A minibinder against a MarR-type helix-turn-helix protein

The target, an HTH MarR-type domain-containing protein from Micrococcales, has the sequence: MEPNQSPASFGDAYRVALRPQTLLIQQVVALNKQFETEAGRAIGLNATDTAALGEVMLSGPLSPTELARRLQVSTAAVTTIVDRLESTGHVTRAQHPTDRRAVLVTPTPESVQRAIRTLIPVAQAIDSALDAFEDDEREVITRYLEAVAERQRATLSA

The starting binder, 63 residues long, has the sequence: MEKYTKMEKEALAAYMYELIKRNLSEEEAEEALKRLKEAIDKGDDEKLFELVKEFFERMLLGR

In silico complex, binder last:
Amino acid sequence: MEPNQSPASFGDAYRVALRPQTLLIQQVVALNKQFETEAGRAIGLNATDTAALGEVMLSGPLSPTELARRLQVSTAAVTTIVDRLESTGHVTRAQHPTDRRAVLVTPTPESVQRAIRTLIPVAQAIDSALDAFEDDEREVITRYLEAVAERQRATLSA
Amino acid sequence: MEKYTKMEKEALAAYMYELIKRNLSEEEAEEALKRLKEAIDKGDDEKLFELVKEFFERMLLGR
């Protein structure tokens, strides 16, 4: 019988059970979330508003009901969030093209342009990490990341 | 307005492609990408950003 490991916390047990590459993916995700929160704070958005704006940018146009579902907040809360984002020029409400009673939330062109400019230096820094690798090594990295994305996408469909 | 790098303009075009594809159609997304890339290749930043605004309007109106 192998000695029992006694990790001090859930995080310690979790790290023992998973390979280093998996833990590194999780660290990258956490760092990106931290960056997005700080970028939102820099333009006066709280964490919830930043998450809402990000969801609209990635998945919009979205109805307020769908946005509330994705953020796991009430429809009353999402109404307040969207009001704030609209009043500060980050999103607009528009009439649904085929249902005049339905409303869609979409990012403004200006907000998209700002987001692109904010994200590109980070993307360039990350991309430069590939400079240390040969082409065949980059191909292996590509295959791995594609597999990770496919597995992750499957969890969202469930 | 500060000048945008080529990488920034290409990222904007890629973002617009995916957004249009989800909200309208793959055919419309391909048309949009072609027009965005043409503006990028010509270095016509004013046209590029006018196109971006046009495509947001089309998505809102269902065009």

The site has three parts. A target helix presents P109, V112, Q113, I116, R117, I120 and Q124, and faces the binder's N-terminal loop and first helix. The target's M57 to P61, where a helix ends in a loop, offers backbone hydrogen bonds to the binder's Y15, R22 and N23. Target strands bearing A94, L104 and T106 meet the binder's third helix.

All structures and binding effects described here, however plausible, are computed and have not been measured. Each variant adds swaps to the reference, the best binder so far, and is judged against it.

If L12F and F49N were made, binding would probably be unchanged. In the binder's first helix, L12 rests on the target's I116, and the larger phenylalanine also covers V112 and Q113. In the third helix, asparagine gives up the contact F49 had with the target's Q113. Gains and losses may cancel, and the starting design remains the reference.

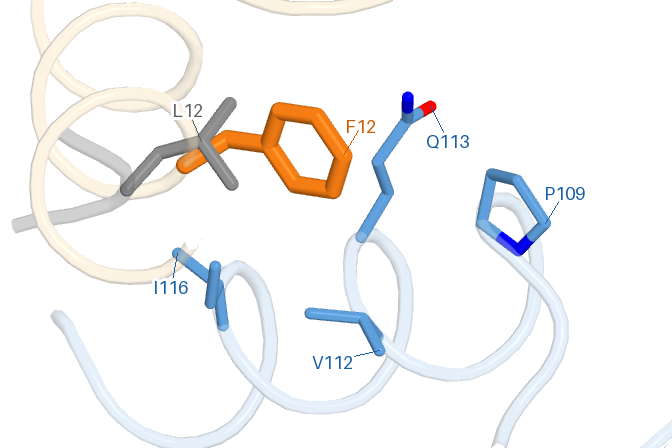
The L12F swap beside the target's P109, V112, Q113 and I116, with the old side chain gray, the new one orange and target residues blue. Each close-up shows one of several predicted models, with close polar atoms joined by dashes; the description keeps to bonds found in a majority of the models.

With Y4S and A11G, predicted binding stays put. Serine in the binder's opening loop exchanges the tyrosine's packing against target R117 for a hydrogen bond to Q113. Glycine lacks the methyl group that A11 sets against the target's I120, and only grazes I116. Neither original side chain seems essential, but the swaps are not kept.

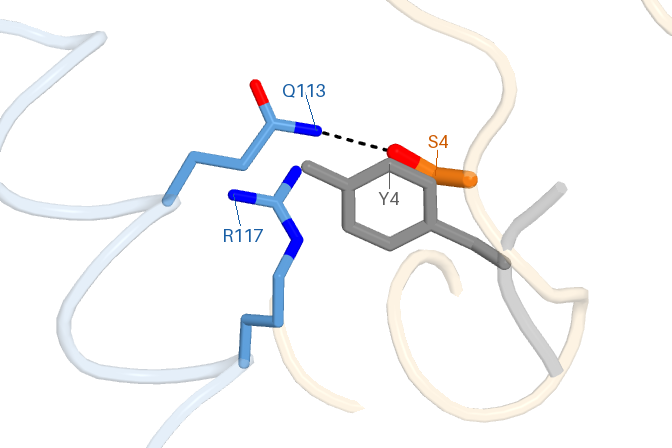
The Y4S swap with the target's Q113 and R117.

In terms of binding, E8T, L19I, L60G and L61Y presumably leave the binder on par with the reference. Threonine lies against the target's I120 as glutamate did, while isoleucine settles on target S59 and G60. At the binder's far end, glycine surrenders the leucine's contact with target A94 and T106, but the neighboring tyrosine reaches H96 and P97, perhaps in compensation. The reference stands.

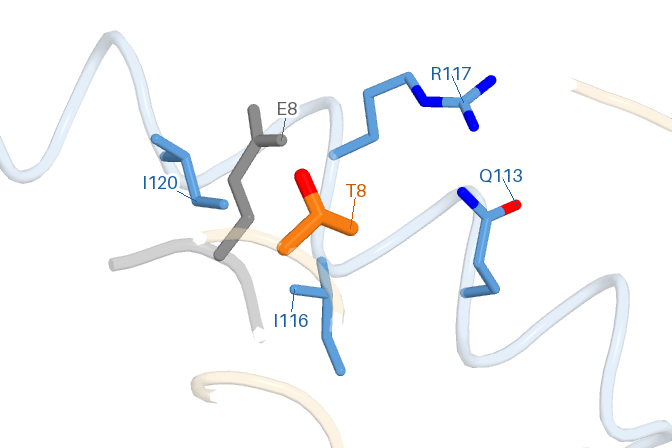
The E8T swap with the target's Q113, I116, R117 and I120.

Given A11M and Y15F, the binder is expected to bind about as strongly as before. Methionine meets the same target residue as alanine, I120. Phenylalanine has no hydroxyl for the hydrogen bond Y15 makes to the backbone of target M57, but its ring lies on V112 and I116. That bond thus appears dispensable here, with the ring still present. Neither swap is retained.

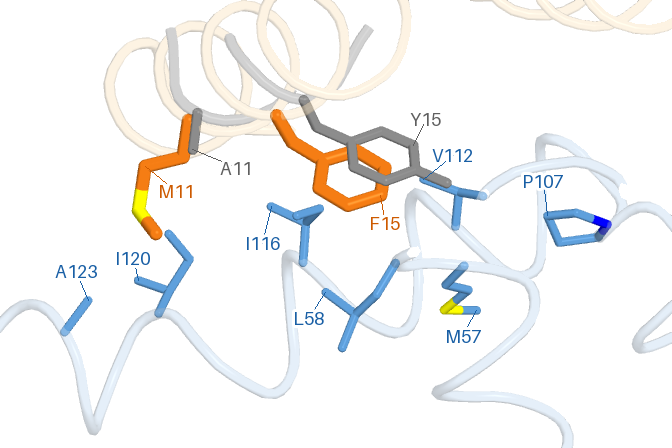
The Y15F and A11M swaps with the target's M57, L58, V112, I116 and I120.

If Y4M and F49I were made, binding would probably be greatly improved. Methionine lies on the target's Q113, whereas tyrosine lay on R117, and isoleucine vacates the contact F49 had with Q113. The binder's N-terminus now engages: M1 rests on target P109 and Q113, and the backbone of binder E2 hydrogen-bonds to Q113. Removing both rings may let this loop settle against the target helix, since earlier variants that removed either one brought no gain. This variant becomes the reference.

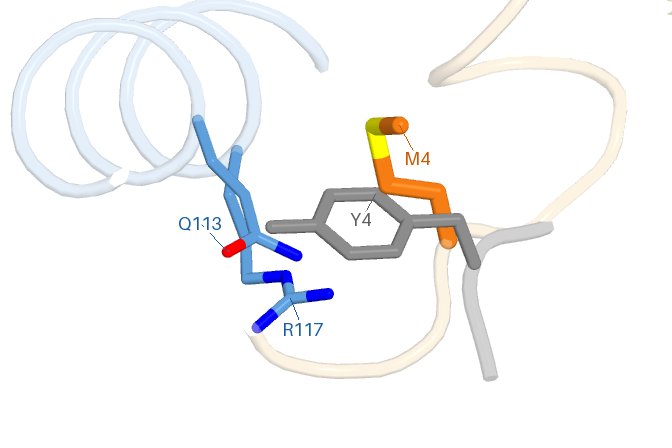
The Y4M swap with the target's Q113 and R117, the old binder laid onto the new pose.

What E57K and L60V do to predicted binding is raise it. Binder position 57 has no lasting contact with the target as either residue. Valine touches the same target residues as leucine, P61, A94 and L104, while the binder's K53 gains P109 and its F56 gains T106 and V112. The shorter side chain may seat the third helix better, although the charge reversal could also contribute. Both swaps are carried forward.

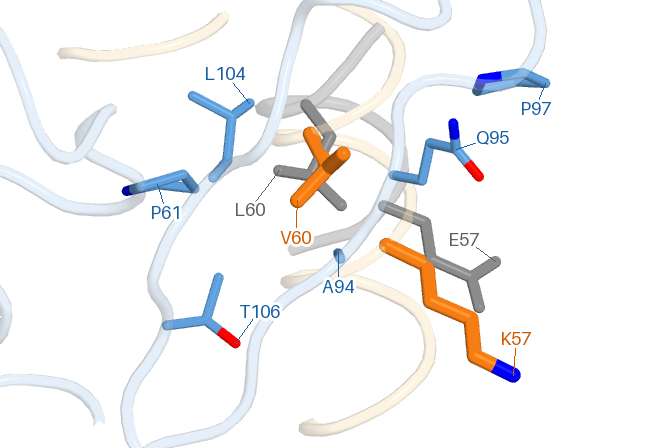
The L60V and E57K swaps with the target's P61, A94, L104 and T106.

As a binder of this target, the variant with N23T and R63N is presumably far inferior to the reference. The binder's N23 hydrogen-bonds to the backbone of target S59, whereas threonine merely leans on P61. The terminal R63 bonds to the backbone of target P61, forms a salt bridge with E66 and lies along L104; the short, neutral asparagine does none of this. The binder shifts on the target, plausibly for want of these polar anchors, and the swaps are dropped.

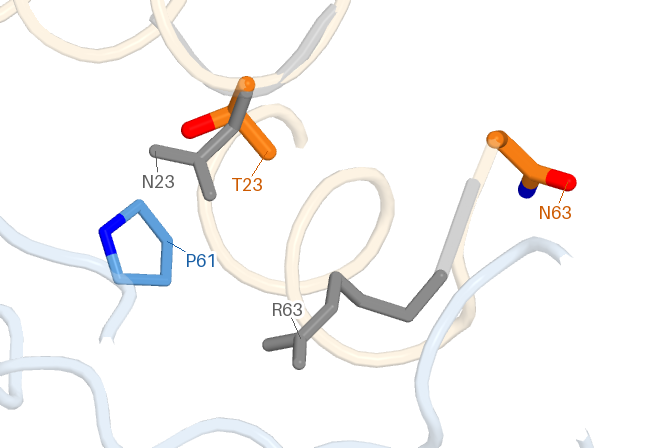
The R63N and N23T swaps with the target's P61, the old binder laid onto the new pose.

With L19H and V60F, the binder is expected to bind much less strongly. Histidine trades the leucine's packing on target S59 and G60 for a hydrogen bond to the backbone of M57, and the binder's N23 loses its bond to S59. Phenylalanine reaches the target's A94 and T106 but leaves P61 and L104. Either ring may be too bulky for its place, and the reference is unchanged.

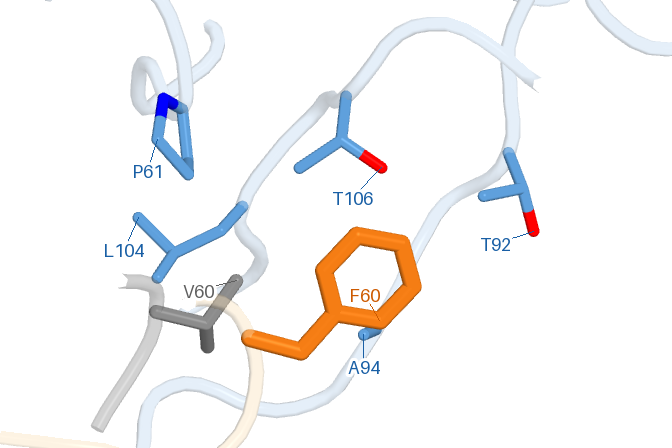
The V60F swap with the target's P61, A94, L104 and T106.

If E8D and M59R were made, binding would probably be severely compromised. The variant has no reliable modelled placement, so only the old contacts offer clues. In the reference, binder E8 lies across the target's R117 and I120 and now forms a salt bridge with R117; aspartate keeps the charge but may lack the reach. Arginine puts a charge where binder M59 makes a nonpolar contact with target P61. Both swaps are discarded.

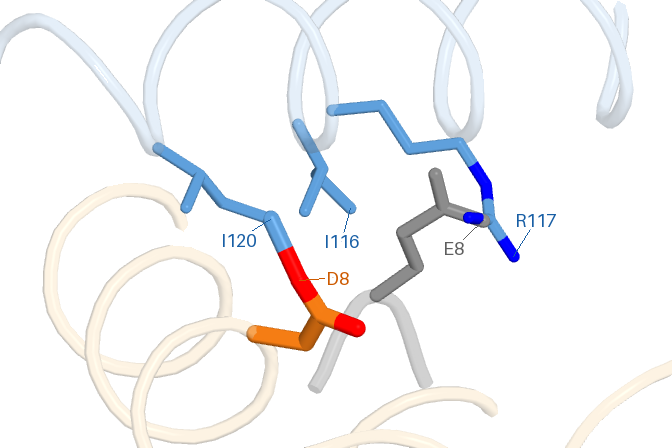
The E8D swap with the target's I116, R117 and I120.

Under M4Q and L61F, predicted binding goes down. Phenylalanine touches the target's P97 just as leucine does. Glutamine, however, loses the methionine's hold on target Q113, and the binder's M1 and E2 let go of Q113 too. This suggests that M4 helps keep the opening loop in place, though the two swaps are not tested apart. The reference stays.

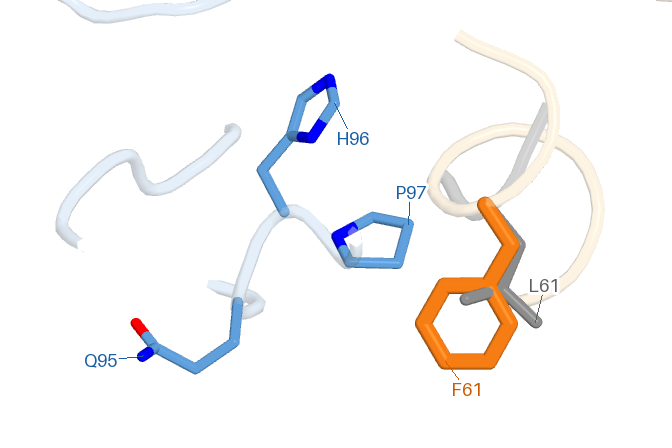
The L61F swap with the target's Q95, H96 and P97.

For binding the target, M1D, E2Q, E8Q and L19E presumably make the binder much poorer than the reference. No dependable complex is modelled. The glutamines neutralize both binder glutamates that pair with the target's R117. Aspartate replaces a methionine resting on target P109, E110 and Q113, and could be repelled by E110, while glutamate brings a charge to the spot beside S59 and G60. Any of these could be responsible, and none is kept.

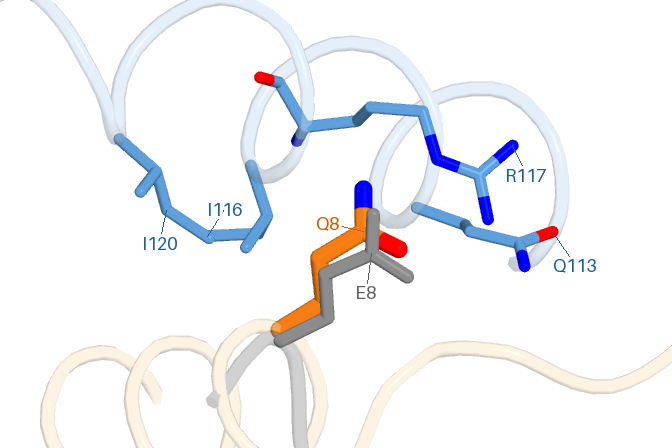
The E8Q swap with the target's Q113, I116, R117 and I120, the variant laid onto the earlier design's pose.

If the binder takes K3Q and L19Y, it is predicted to bind far more weakly. Binder position 3 bonds to the target's R117 through its backbone, so glutamine preserves that link. Tyrosine gains hydrogen bonds to the backbone of target V56 and G60 and spreads over M57, G60 and P61. Yet the binder's N23 moves its bond from S59 to G60, and its R63 loses the salt bridge to E66. The ring may unsettle its neighbors at a cost its new contacts cannot repay. The variant is set aside.

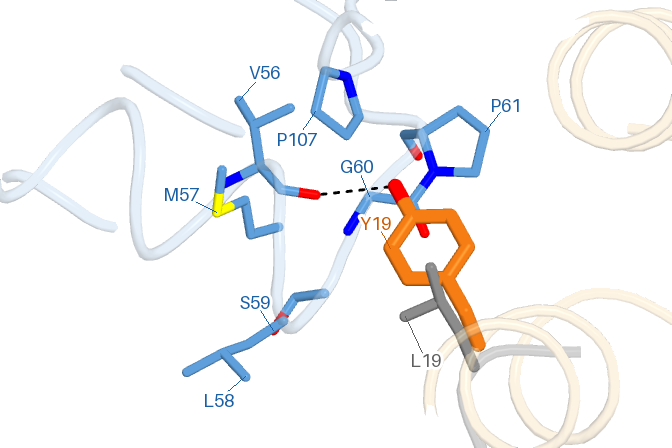
The L19Y swap with the target's V56, M57, S59, G60 and P61.

Were E8Y and Y15M made, binding would probably be badly impaired. Again the binder finds no trustworthy placement. Tyrosine at binder position 8 cannot form the salt bridge with target R117. Methionine at 15 removes both the hydrogen bond to target M57 and the ring lying on M57, V112 and I116. Because Y15F was tolerated earlier, the ring seems the more serious of those losses. The reference holds.

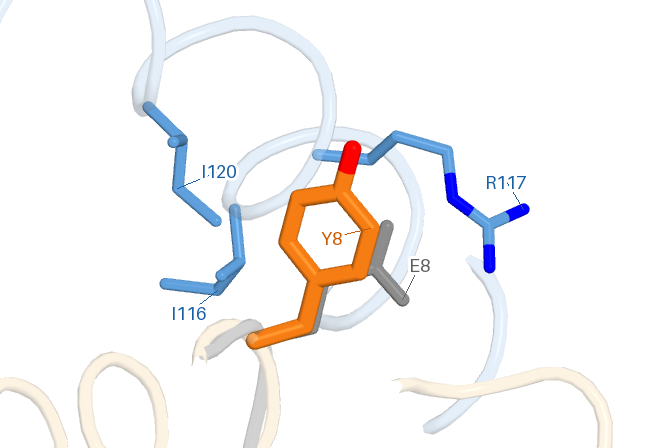
The E8Y swap with the target's I116, R117 and I120, the variant laid onto the earlier design's pose.

The computed effect of E2S, Y15S, M59W and R63W is that binding falls steeply. With no credible complex to inspect, the cause is uncertain. The serines remove the binder's E2 salt bridge to target R117 and its Y15 ring. The tryptophans put bulk beside the target's P61 and remove the charge that pairs with E66. All these swaps are rejected.

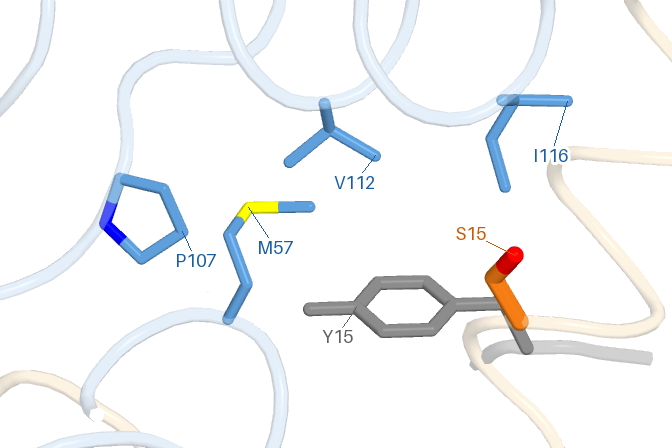
The Y15S swap with the target's M57, P107, V112 and I116, the variant laid onto the earlier design's pose.

In terms of binding, M7Q, L12Y, L19Q and L61A presumably make the binder superior to the reference. Binder L12 by now only brushes the target's V112 and I116; tyrosine covers these along with P109 and Q113, and hydrogen-bonds to the backbone of P109. Glutamine at 7 keeps target I120 but releases Q124. Glutamine at 19 makes only light contact, and nearby the binder's R22 gains bonds to the backbone of target S59 and G60. Alanine at 61 still touches target P97, and its backbone now bonds to H96. The tyrosine is an attractive explanation, since L12F offered no hydroxyl and brought no gain, but no swap is isolated. All four enter the reference.

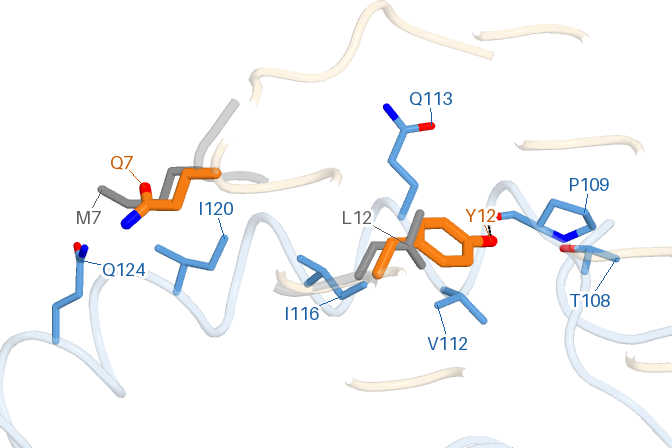
The L12Y and M7Q swaps with the target's P109, V112, Q113, I116, I120 and Q124.

Altered by E2I, Y12N, Y15F and R22K, the binder is expected to bind far less strongly. Its position on the target cannot be modelled with confidence. Isoleucine cannot pair with target R117, and asparagine lacks the ring that spans P109 to I116. Lysine is less suited than arginine to bonding along the backbone of target L58, S59 and G60. Y15F, tolerated before, may matter more amid these losses. Nothing is carried forward.

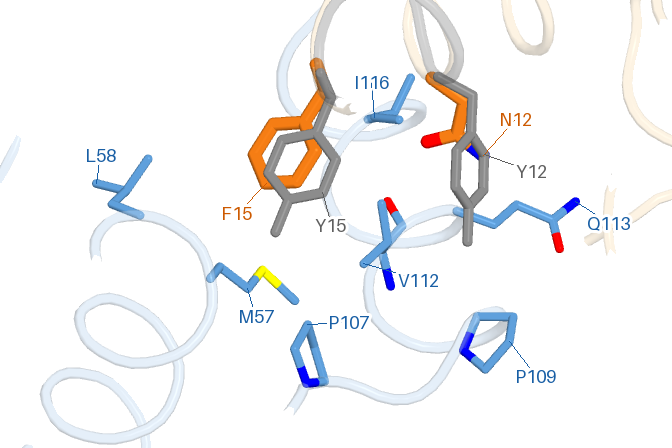
The Y12N and Y15F swaps with the target's M57, P109, V112, Q113 and I116, the variant laid onto the earlier design's pose.

If Q7M, Y12M, K53N and V60L were made, binding would probably be greatly reduced. Methionine at 7 regains the target's Q124, but methionine at 12 loses both packing and hydrogen bonding to P109, and asparagine at 53 scarcely reaches that proline. Leucine at 60 adds target T106, while the binder's A61 loses its bond to H96 and its R22 the bond to G60. A looser grip on P109 and a less well seated third helix are both plausible causes. The reference is retained.

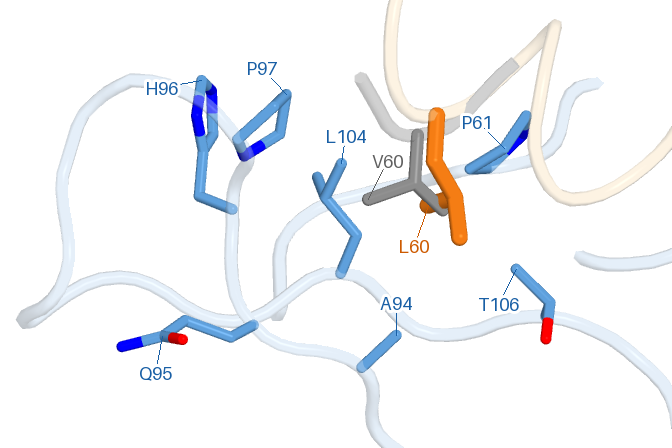
The V60L swap with the target's P61, A94, H96, L104 and T106.

The best design overall carries Y4M, M7Q, L12Y, L19Q, F49I, E57K, L60V and L61A. It has a confidently modelled interface and is predicted to bind far better than the starting binder. Its sequence is: MEKMTKQEKEAYAAYMYEQIKRNLSEEEAEEALKRLKEAIDKGDDEKLIELVKEFFKRMVAGR

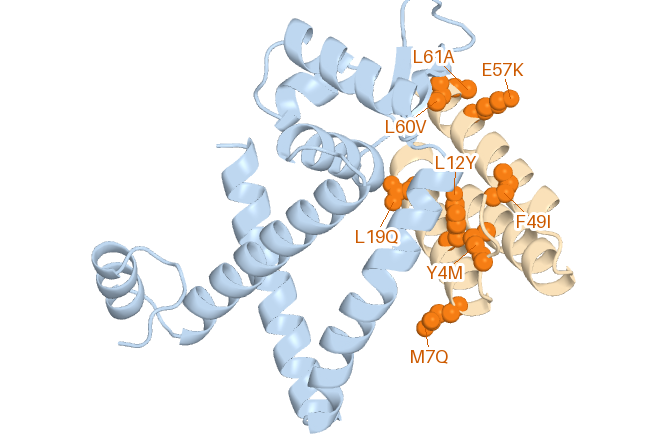
The whole final complex, with the target pale blue, the binder pale orange and side chains that differ from the start as orange spheres.

Since swaps always came in groups, preferences at single positions are inferences. Along the target's P109 to I120 helix, the predictions favor methionines at binder positions 1 and 4 against Q113, glutamates at 2 and 8 to pair with R117, and a tyrosine at 12 that both packs and bonds to P109. Position 15 appears to need an aromatic ring between target M57 and V112. At the target's L58 to P61 turn, they favor hydrogen-bond donors, the binder's R22 and N23, with R63 reaching on to target E66. Near the strands they favor compact residues, valine at binder position 60 and alanine at 61, beside the nonpolar F56 and M59.

The predictions argue against rings at binder position 19, a large side chain at 60, and loss of the charges facing target R117 and E66 once those salt bridges have formed. Extra contacts seem worth having only when the neighboring anchors stay in place.